A tryptophan on a strand, flanked by a tyrosine and a short helical turn, was the most distinctive residue of the site studied here on the tail assembly chaperone of an unclassified Weaselvirus. The binder was an antibody Fv. All structures were modelled, and each reported effect on binding came from computation rather than experiment.

Target sequence: MKNIALMKQIRERITNDPNSLDMDIWSNDCGTVACIAGHAGIIEKEVVYWSSAYTMTPITDESWTELGARLLGVDEETADFWFHETDNQGALEILDAFIAGEEIDILEVVRETKARQWLEFSDALDEDFDA

Starting design: VH: EVQLVQSGGGLVQPGRSLRLSCTASGFFFYDYAMSWVRQAPGKGLEWVGFINEKSSGYTTEYAASVKGRFTISRDDSKSIAYLQMNSLKTEDTAVYYCTRGENIYSYWGQGTLVTVSS VL: DVVMTQSPLSLPVTPGEPASISCRSSQSLLGNNGYHALDWYLQKPGQSPQLLIYLDSIRYSGVPDRFSGSGSGTDFTLKISRVEAEDVGVYYCMQTLQIPSYTFGPGTKVDIK

Computed backbone of the complex, before any changes:
């Protein structure tokens, strides 16, 4: 069962500080910038800083994906796509849909993420390599 | 169920190389660091090193006794961790274990004996 | 490097009686998160090691509650409230606070008298 209360807390943190969301990392050292699963772990106090890793890590023997899935109440396949395959825009789209109780096609959000990444790559190419 | 099945190992002469494999199943391999621990015959456990998961940049760390000679790598598409051992010495003779995790070792392979002898 | 020591190195036991194993580190294992980076492993004869306790006092899933860990700073203890025949083997503590080298203690061999 989805943990809507926690999702709302995460959404509030991101609304209050949009730079706090970064889907390219689990969490920074102080827990002020994180992905969706990272915010969940920080709010629930199930992550700790390890000096050897110089980053926040789950307290339990769970991976970040497993921790996020458990805390947010989503299956691990959904969590895998959400946490690994979406950018900030896609991650928020999924979060907002879950909070609203709306159905969302996770794979389509992933496809849209990859399309944005491809467009960014294509736009970065200023010259014709065939010339 | 989580399984770590090791392969490789054997008898080699000093100065030679050997690669150990650790095939994982039952969990999302790409989410976990993988570590190697060895145990010389009749001796205690000695940490060898680890390789972090993709999201942590695949960083590696090694014990001083093996740094520069051993390389830990992984192939996430095959769920295999590797220990490449070069310039082997007789003091490298041990049972080598792979284990899941960077610092909390909840699952271990069955161990692979490496004997370095003239 | 953090040096780990254990006491005793050999511990003969009678089933049903308590047992206690000490582990000491050359430096504090207290992390900035308030947890001690000290784990306990058991290696039964002929087997791979198995995790018993992590972060000083957290019992790993499936480990019987007769095992408990405690300690602080540099001094740590593993207790077995009532030893069973299946508990024989070598017990290792391990520190995971400092890179590049995590270190194990030398082991405590627990045997039936």
């Amino acid at each position: 069962m989805k943990n809507i209360a926690l999702m709302k807390q995460i959404r509030e943190r991101i609304t209050n500080d949009p730079n706090s969301l970064d889907m390219d990392i689990w969490s920074n050292d102080c827990g002020t910038v994180a992905c969706i699963a990272g915010h969940a772990g920080i709010i629930e106090k199930e992550v700790v800083y390890w000096s050897s890793a110089y980053t926040m890590t789950p307290i339990t023997d769970e991976s970040w994906t497993e921790l996020g899935a458990r805390l947010l109440g989503v299956d691990e396949e959904t969590a895998d796509f959400w946490f690994h395959e979406t950018d900030n825009q896609g991650a928020l789209e999924i979060l907002d849909a879950f909070i609203a109780g709306e159905e969302i096609d996770i794979l389509e959000v992933v496809r849209e993420t990859k399309a944005r990444q491809w467009l960014e790559f294509s736009d970065a190419l200023d010259e014709d390599f065939d010339a | 169920e989580v399984q770590l099945v090791q392969s490789g190992g054997g008898l080699v002469q000093p100065g030679r190389s050997l690669r150990l494999s650790c095939t994982a199943s039952g969990f999302f391999f790409y989410d976990y660091a993988m570590s190697w621990v060895r145990q010389a015959p009749g001796k205690g456990l000695e940490w060898v090193g680890f390789i972090n998961e993709k999201s942590s940049g695949y960083t590696t760390e090694y014990a001083a006794s093996v740094k520069g000679r051993f390389t830990i790598s992984r192939d996430d598409s095959k769920s295999i961790a590797y220990l490449q051992m070069n310039s082997l010495k007789t003091e490298d003779t041990a049972v080598y274990y792979c284990t899941r995790g960077e610092n909390i070792y909840s699952y271990w392979g069955q161990g692979t004996l490496v004997t370095v002898s003239s | 490097d953090v040096v780990m020591t254990q006491s005793p190195l050999s511990l003969p036991v009678t089933p049903g009686e308590p047992a206690s194993i000490s582990c000491r580190s050359s430096q504090s294992l207290l992390g900035n998160n308030g947890y001690h980076a000290l784990d306990w492993y058991l290696q039964k004869p002929g087997q791979s090691p198995q995790l018993l306790i992590y972060l000083d006092s957290i019992r790993y899933s499936g480990v019987p509650d007769r095992f408990s860990g405690s300690g602080s700073g540099t001094d740590f203890t593993l207790k077995i409230s009532r030893v069973e025949a299946e508990d024989v083997g070598v017990y290792y503590c391990m520190q995971t606070l400092q890179i590049p080298s995590y270190t194990f203690g030398p082991g405590t061999k627990v045997d039936i008298k």

Antibody residues are marked heavy or light and numbered sequentially along each chain; unmarked residues belong to the target. Each trial was compared with the best design so far, called the reference.

## Trial 1: heavy E102D

Heavy E102D shortened an acidic side chain in CDR-H3. The starting design had no reliable pose, so its contacts were unknown. The binder ended up with about the same predicted binding as before. Its placement remained uncertain, and the substitution was dropped.

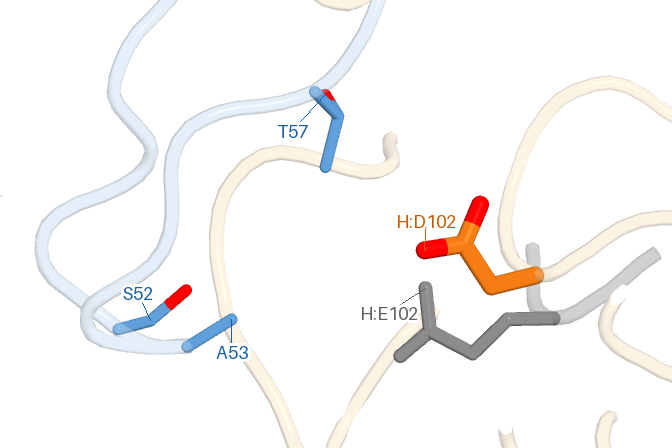
Heavy E102D with target S52, A53 and T57, showing the old side chain in gray, the new in orange and the target in blue. These views use one predicted model apiece and draw its polar contacts as dashes; only those that persist from model to model count as bonds in the text.

## Trial 2: heavy D31K

Heavy D31K reversed a charge in CDR-H1, again with no known partners. The prediction was reduced binding. No dependable pose emerged to explain the loss.

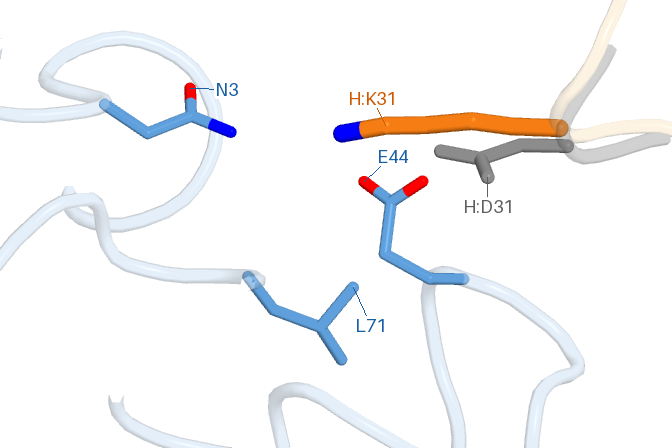
Heavy D31K with target N3, E44 and L71, the old binder overlaid on the new pose.

## Trial 3: heavy D31S

Heavy D31S replaced the same aspartate with a small, neutral side chain. It yielded a looser predicted binder, still without a settled pose. Removing this charge was evidently not enough to help.

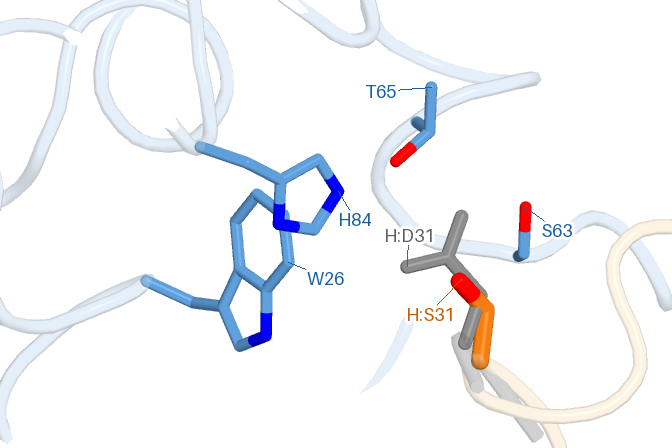
Heavy D31S with target W26, S63, T65 and H84.

## Trial 4: heavy Y32M and R100Q

Heavy Y32M removed a ring from CDR-H1, and heavy R100Q a positive charge from CDR-H3; neither had assignable contacts. The binder was predicted to bind worse. The pose stayed unresolved, and neither substitution could be blamed individually.

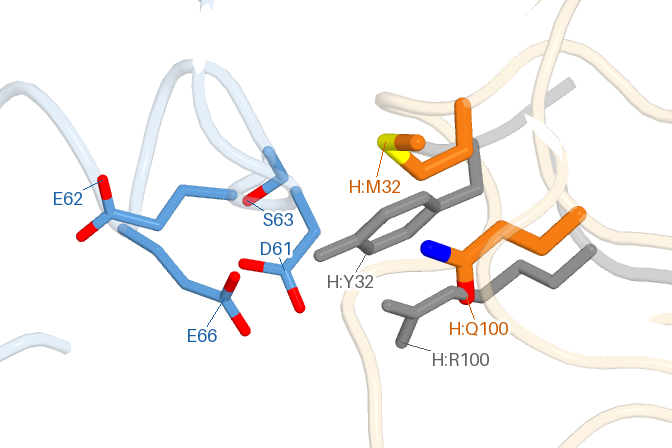
Heavy Y32M and R100Q with target D61, E62, S63 and E66.

## Trial 5: heavy S56F

Heavy S56F put an aromatic ring in CDR-H2, in place of a serine whose partners were unknown. Predicted binding improved, and this design became the reference. The complex now had a credible pose, with heavy F56 resting against T55. The added nonpolar surface probably helped to settle the antibody in one orientation.

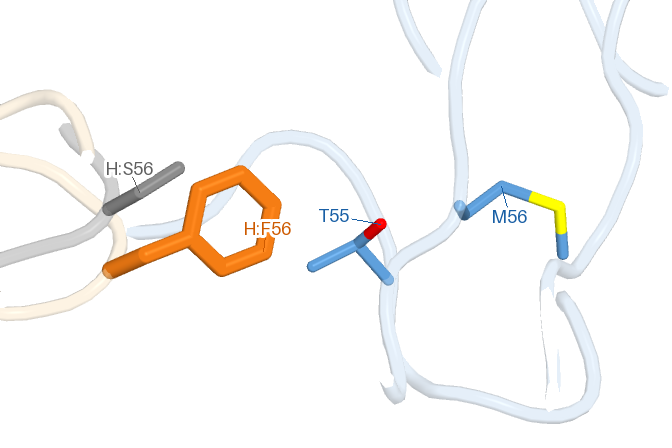
Heavy S56F with target T55 and M56.

## Trial 6: heavy Y32W

Heavy Y32W enlarged a tyrosine that lay against E62 and S63 and hydrogen-bonded to E66 and the backbone of D61 and S63. The substitution yielded a tighter predicted binder and was carried forward.

The tryptophan gave up those hydrogen bonds and lay along D61, E62 and S63. Heavy I104 reached W50 as light A37 left it, while light Y54 and L55 engaged I59. Broader coverage of the loop, with this reseating, plausibly outweighed the lost bonds.

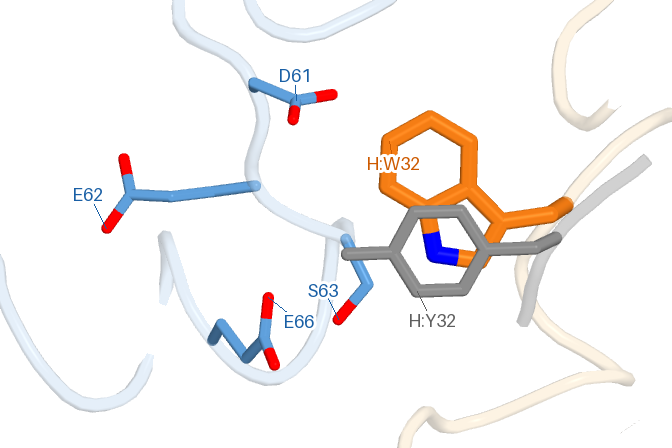
Heavy Y32W with target D61, E62, S63 and E66.

## Trial 7: heavy D31E and S106N

Heavy D31E lengthened an aspartate hydrogen-bonded to S63, T65 and H84, while heavy S106N enlarged a CDR-H3 serine bonded to D61. The binder ended up far worse in predicted binding and no longer had a reliable pose. Either longer side chain may have upset closely spaced hydrogen bonds, but their effects could not be separated.

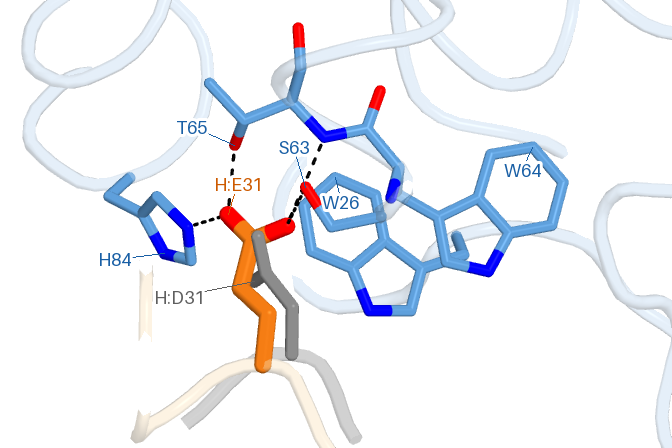
Heavy D31E with target W26, S63, W64, T65 and H84.

## Trial 8: light Y35R and I99V

Light Y35R replaced a CDR-L1 ring lying on V48 and I59, and light I99V trimmed a CDR-L3 residue touching S52. The pair reduced predicted binding. Both new side chains only grazed those partners, and heavy I104 left W50, although light N33 and A37 gained contacts. Poorer nonpolar packing was the likely cost, from either substitution or both.

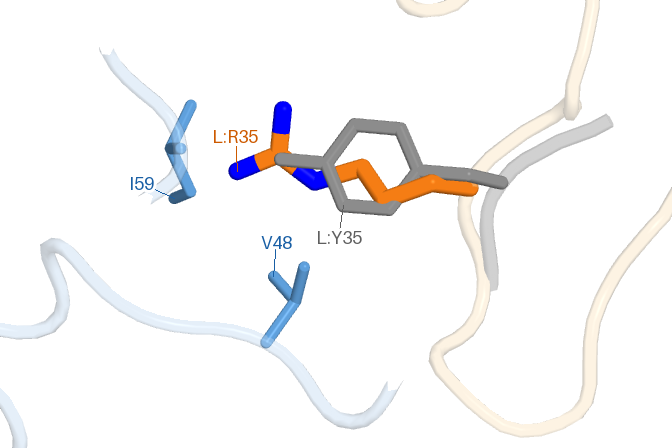
Light Y35R with target V48 and I59.

## Trial 9: heavy D31W

Heavy D31W placed a large ring where the aspartate had bonded to S63, T65 and H84. It yielded a looser predicted binder and was set aside.

The tryptophan spread across T65, E66, E76 and D80, hydrogen-bonding to D80, and heavy F56 reached W64. However, heavy F28 left T65, heavy Y30 left H84, and heavy E53 lost its bond to W26. In this background, the new surface apparently did not repay what it displaced.

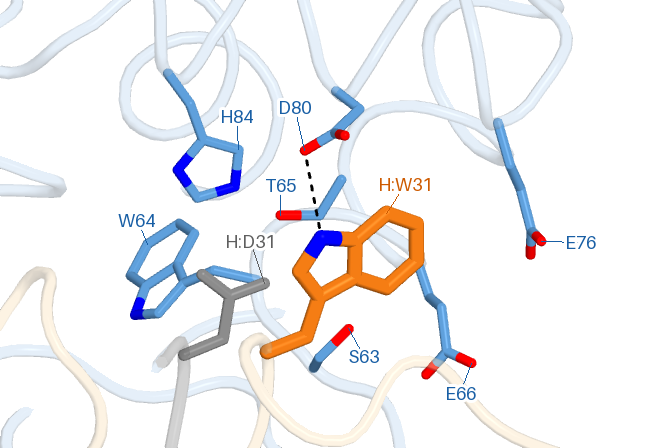
Heavy D31W with target S63, W64, T65, E66, E76, D80 and H84.

## Trial 10: light Y60G

Light Y60G removed a CDR-L2 side chain that touched and hydrogen-bonded to D61. The binder was predicted to bind about as well as before, so the reference stood. Glycine made no lasting contact, and heavy N103 and I104 left W50 while light A37 moved onto it. The tyrosine seemed dispensable, perhaps because heavy R100 and S106 also held D61.

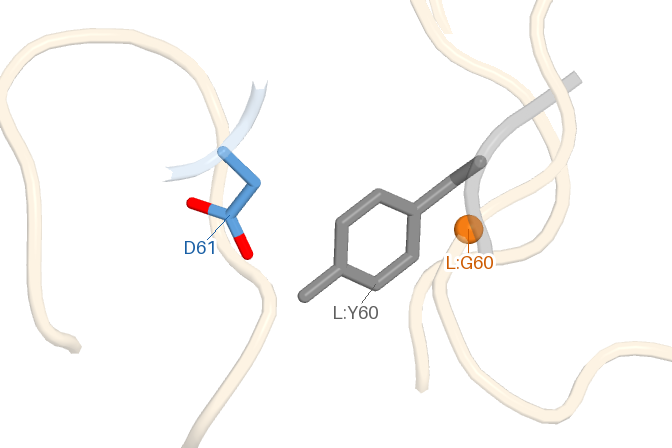
Light Y60G with target D61.

## Trial 11: light Y60H

Light Y60H offered D61 a smaller polar ring in place of the same tyrosine. It made no appreciable difference to predicted binding and was not kept. Histidine merely brushed D61, supporting the inference that this position contributed little.

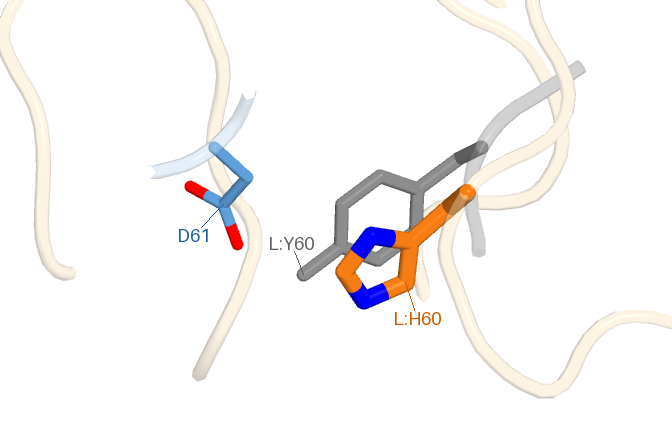
Light Y60H with target D61.

## Trial 12: heavy S106H

Heavy S106H exchanged the serine hydrogen-bonded to D61 for a bulkier residue. The result was a looser predicted binder. Histidine pressed against D61 without bonding to it, and D61 also lost its salt bridge with heavy R100 and its bond to light Y60. The ring probably crowded a polar network that suited a small hydroxyl side chain.

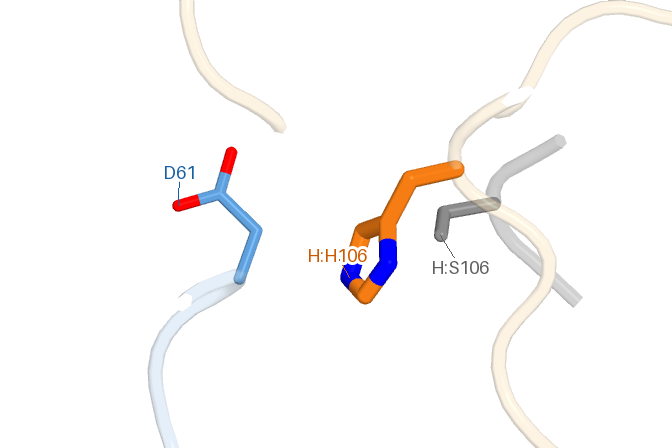
Heavy S106H with target D61.

## Trial 13: heavy Y30F

Heavy Y30F removed the hydroxyl from a CDR-H1 tyrosine that bonded to D80 and lay against H84. Predicted binding ended up much as before, and the tyrosine was retained. The ring stayed on H84, while heavy F28 reached D80 and heavy D31 bonded to the T65 backbone. The lost bond appeared minor or readily compensated.

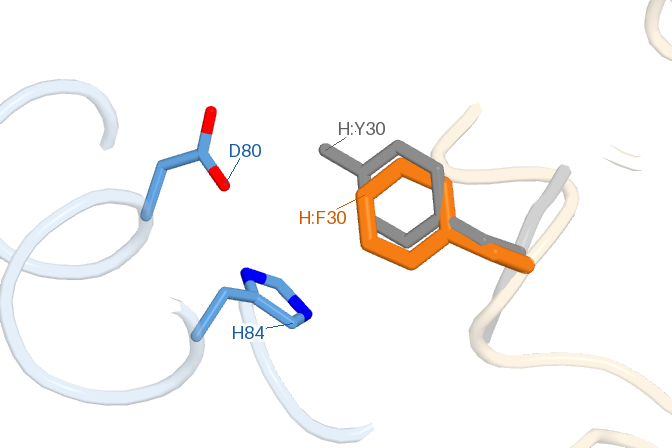
Heavy Y30F with target D80 and H84.

## Trial 14: heavy N103F

Heavy N103F made aromatic a CDR-H3 residue that touched W50. Predicted binding was essentially unchanged, and the reference stood. The ring contacted W50 and T57, but heavy I104 left W50, light L55 left I59, and light Y102 left S52. Contacts seemed to have been traded rather than added.

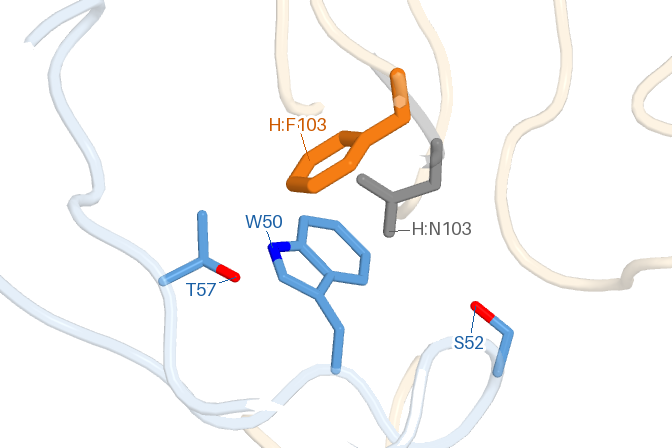
Heavy N103F with target W50, S52 and T57.

## Trial 15: heavy F56S and S106T

Heavy F56S undid the ring on T55, and heavy S106T added a methyl group to the serine bonded to D61. Together they yielded a looser predicted binder. Both new residues made only faint contact, and the salt bridge between heavy R100 and D61 disappeared. This agreed with earlier results at both positions, although the share of each was unknown.

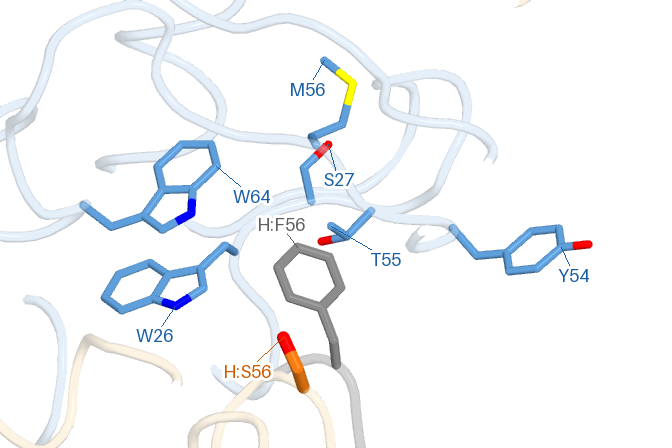
Heavy F56S with target W26, S27, Y54, T55, M56 and W64.

## Trial 16: heavy D31W and E102K

Heavy D31W again replaced the aspartate bonded to S63, T65 and H84, now alongside heavy E102K, which reversed the charge of a glutamate touching A53. The binder ended up with far better predicted binding and became the reference.

Heavy W31 made the same contacts as in trial 9, and heavy F56 again reached W64. Heavy Y30 now also lay against D80, and heavy W32 against E66. The lysine only skimmed A53 and T55, so its own contacts did not explain the gain.

Because heavy D31W alone had been unfavorable against the same reference, heavy E102K made the difference in that background. Charge reversal may have eased repulsion from this acidic target, consistent with the neutral result of the charge-preserving heavy E102D. The lysine was never tried alone, so whether it needed the tryptophan remained open.

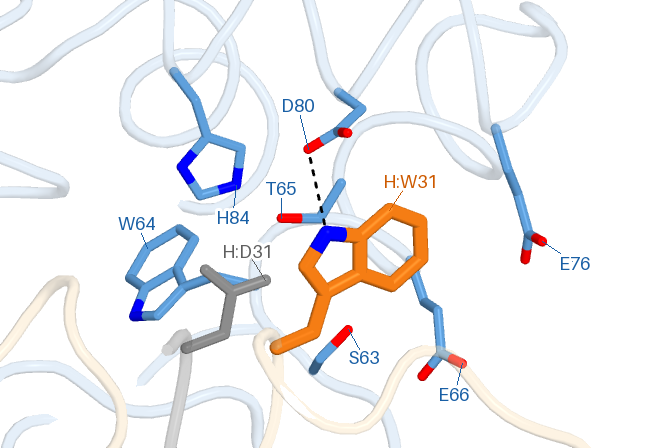
Heavy D31W with target S63, W64, T65, E66, E76, D80 and H84.

## The resulting design

The best design carried heavy D31W, Y32W, S56F and E102K, with the light chain unchanged. It had a confidently modelled interface and was predicted to bind far better than the start.

Final design: VH: EVQLVQSGGGLVQPGRSLRLSCTASGFFFYWWAMSWVRQAPGKGLEWVGFINEKSFGYTTEYAASVKGRFTISRDDSKSIAYLQMNSLKTEDTAVYYCTRGKNIYSYWGQGTLVTVSS VL: DVVMTQSPLSLPVTPGEPASISCRSSQSLLGNNGYHALDWYLQKPGQSPQLLIYLDSIRYSGVPDRFSGSGSGTDFTLKISRVEAEDVGVYYCMQTLQIPSYTFGPGTKVDIK

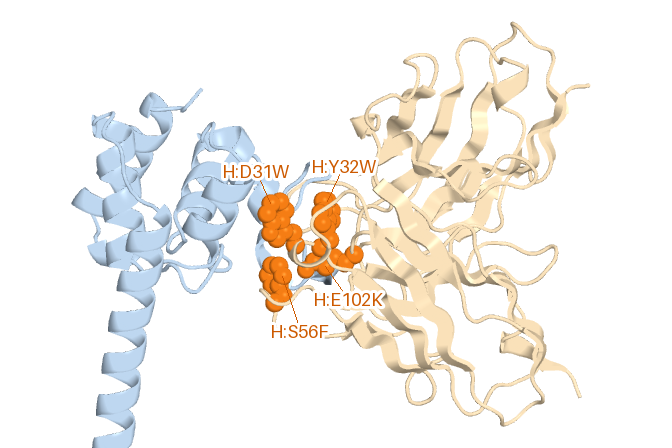
The final complex, with the target in pale blue, the binder in pale orange and side chains differing from the start as orange spheres.

## What the target favored

The predictions favored large aromatic residues at heavy 56, against W26, T55 and W64, and at heavy 32, along the loop from D61 to S63. Tryptophan at heavy 31, covering the helical surface around T65 and D80, was favored only together with lysine at heavy 102.

D61 was best served by a salt bridge from heavy R100 and a hydrogen bond from the small heavy S106. Heavy I104, light Y35 and light L55 covered the nonpolar patch of V48, W50 and I59, while CDR-L3 held S52. Light 60 and the hydroxyl of heavy Y30 tolerated change, and a ring at heavy 103 added nothing overall.

The predictions argued against enlarging heavy 106, changing heavy 31 on its own to any residue tried, or weakening the packing of light 35 and 99 together.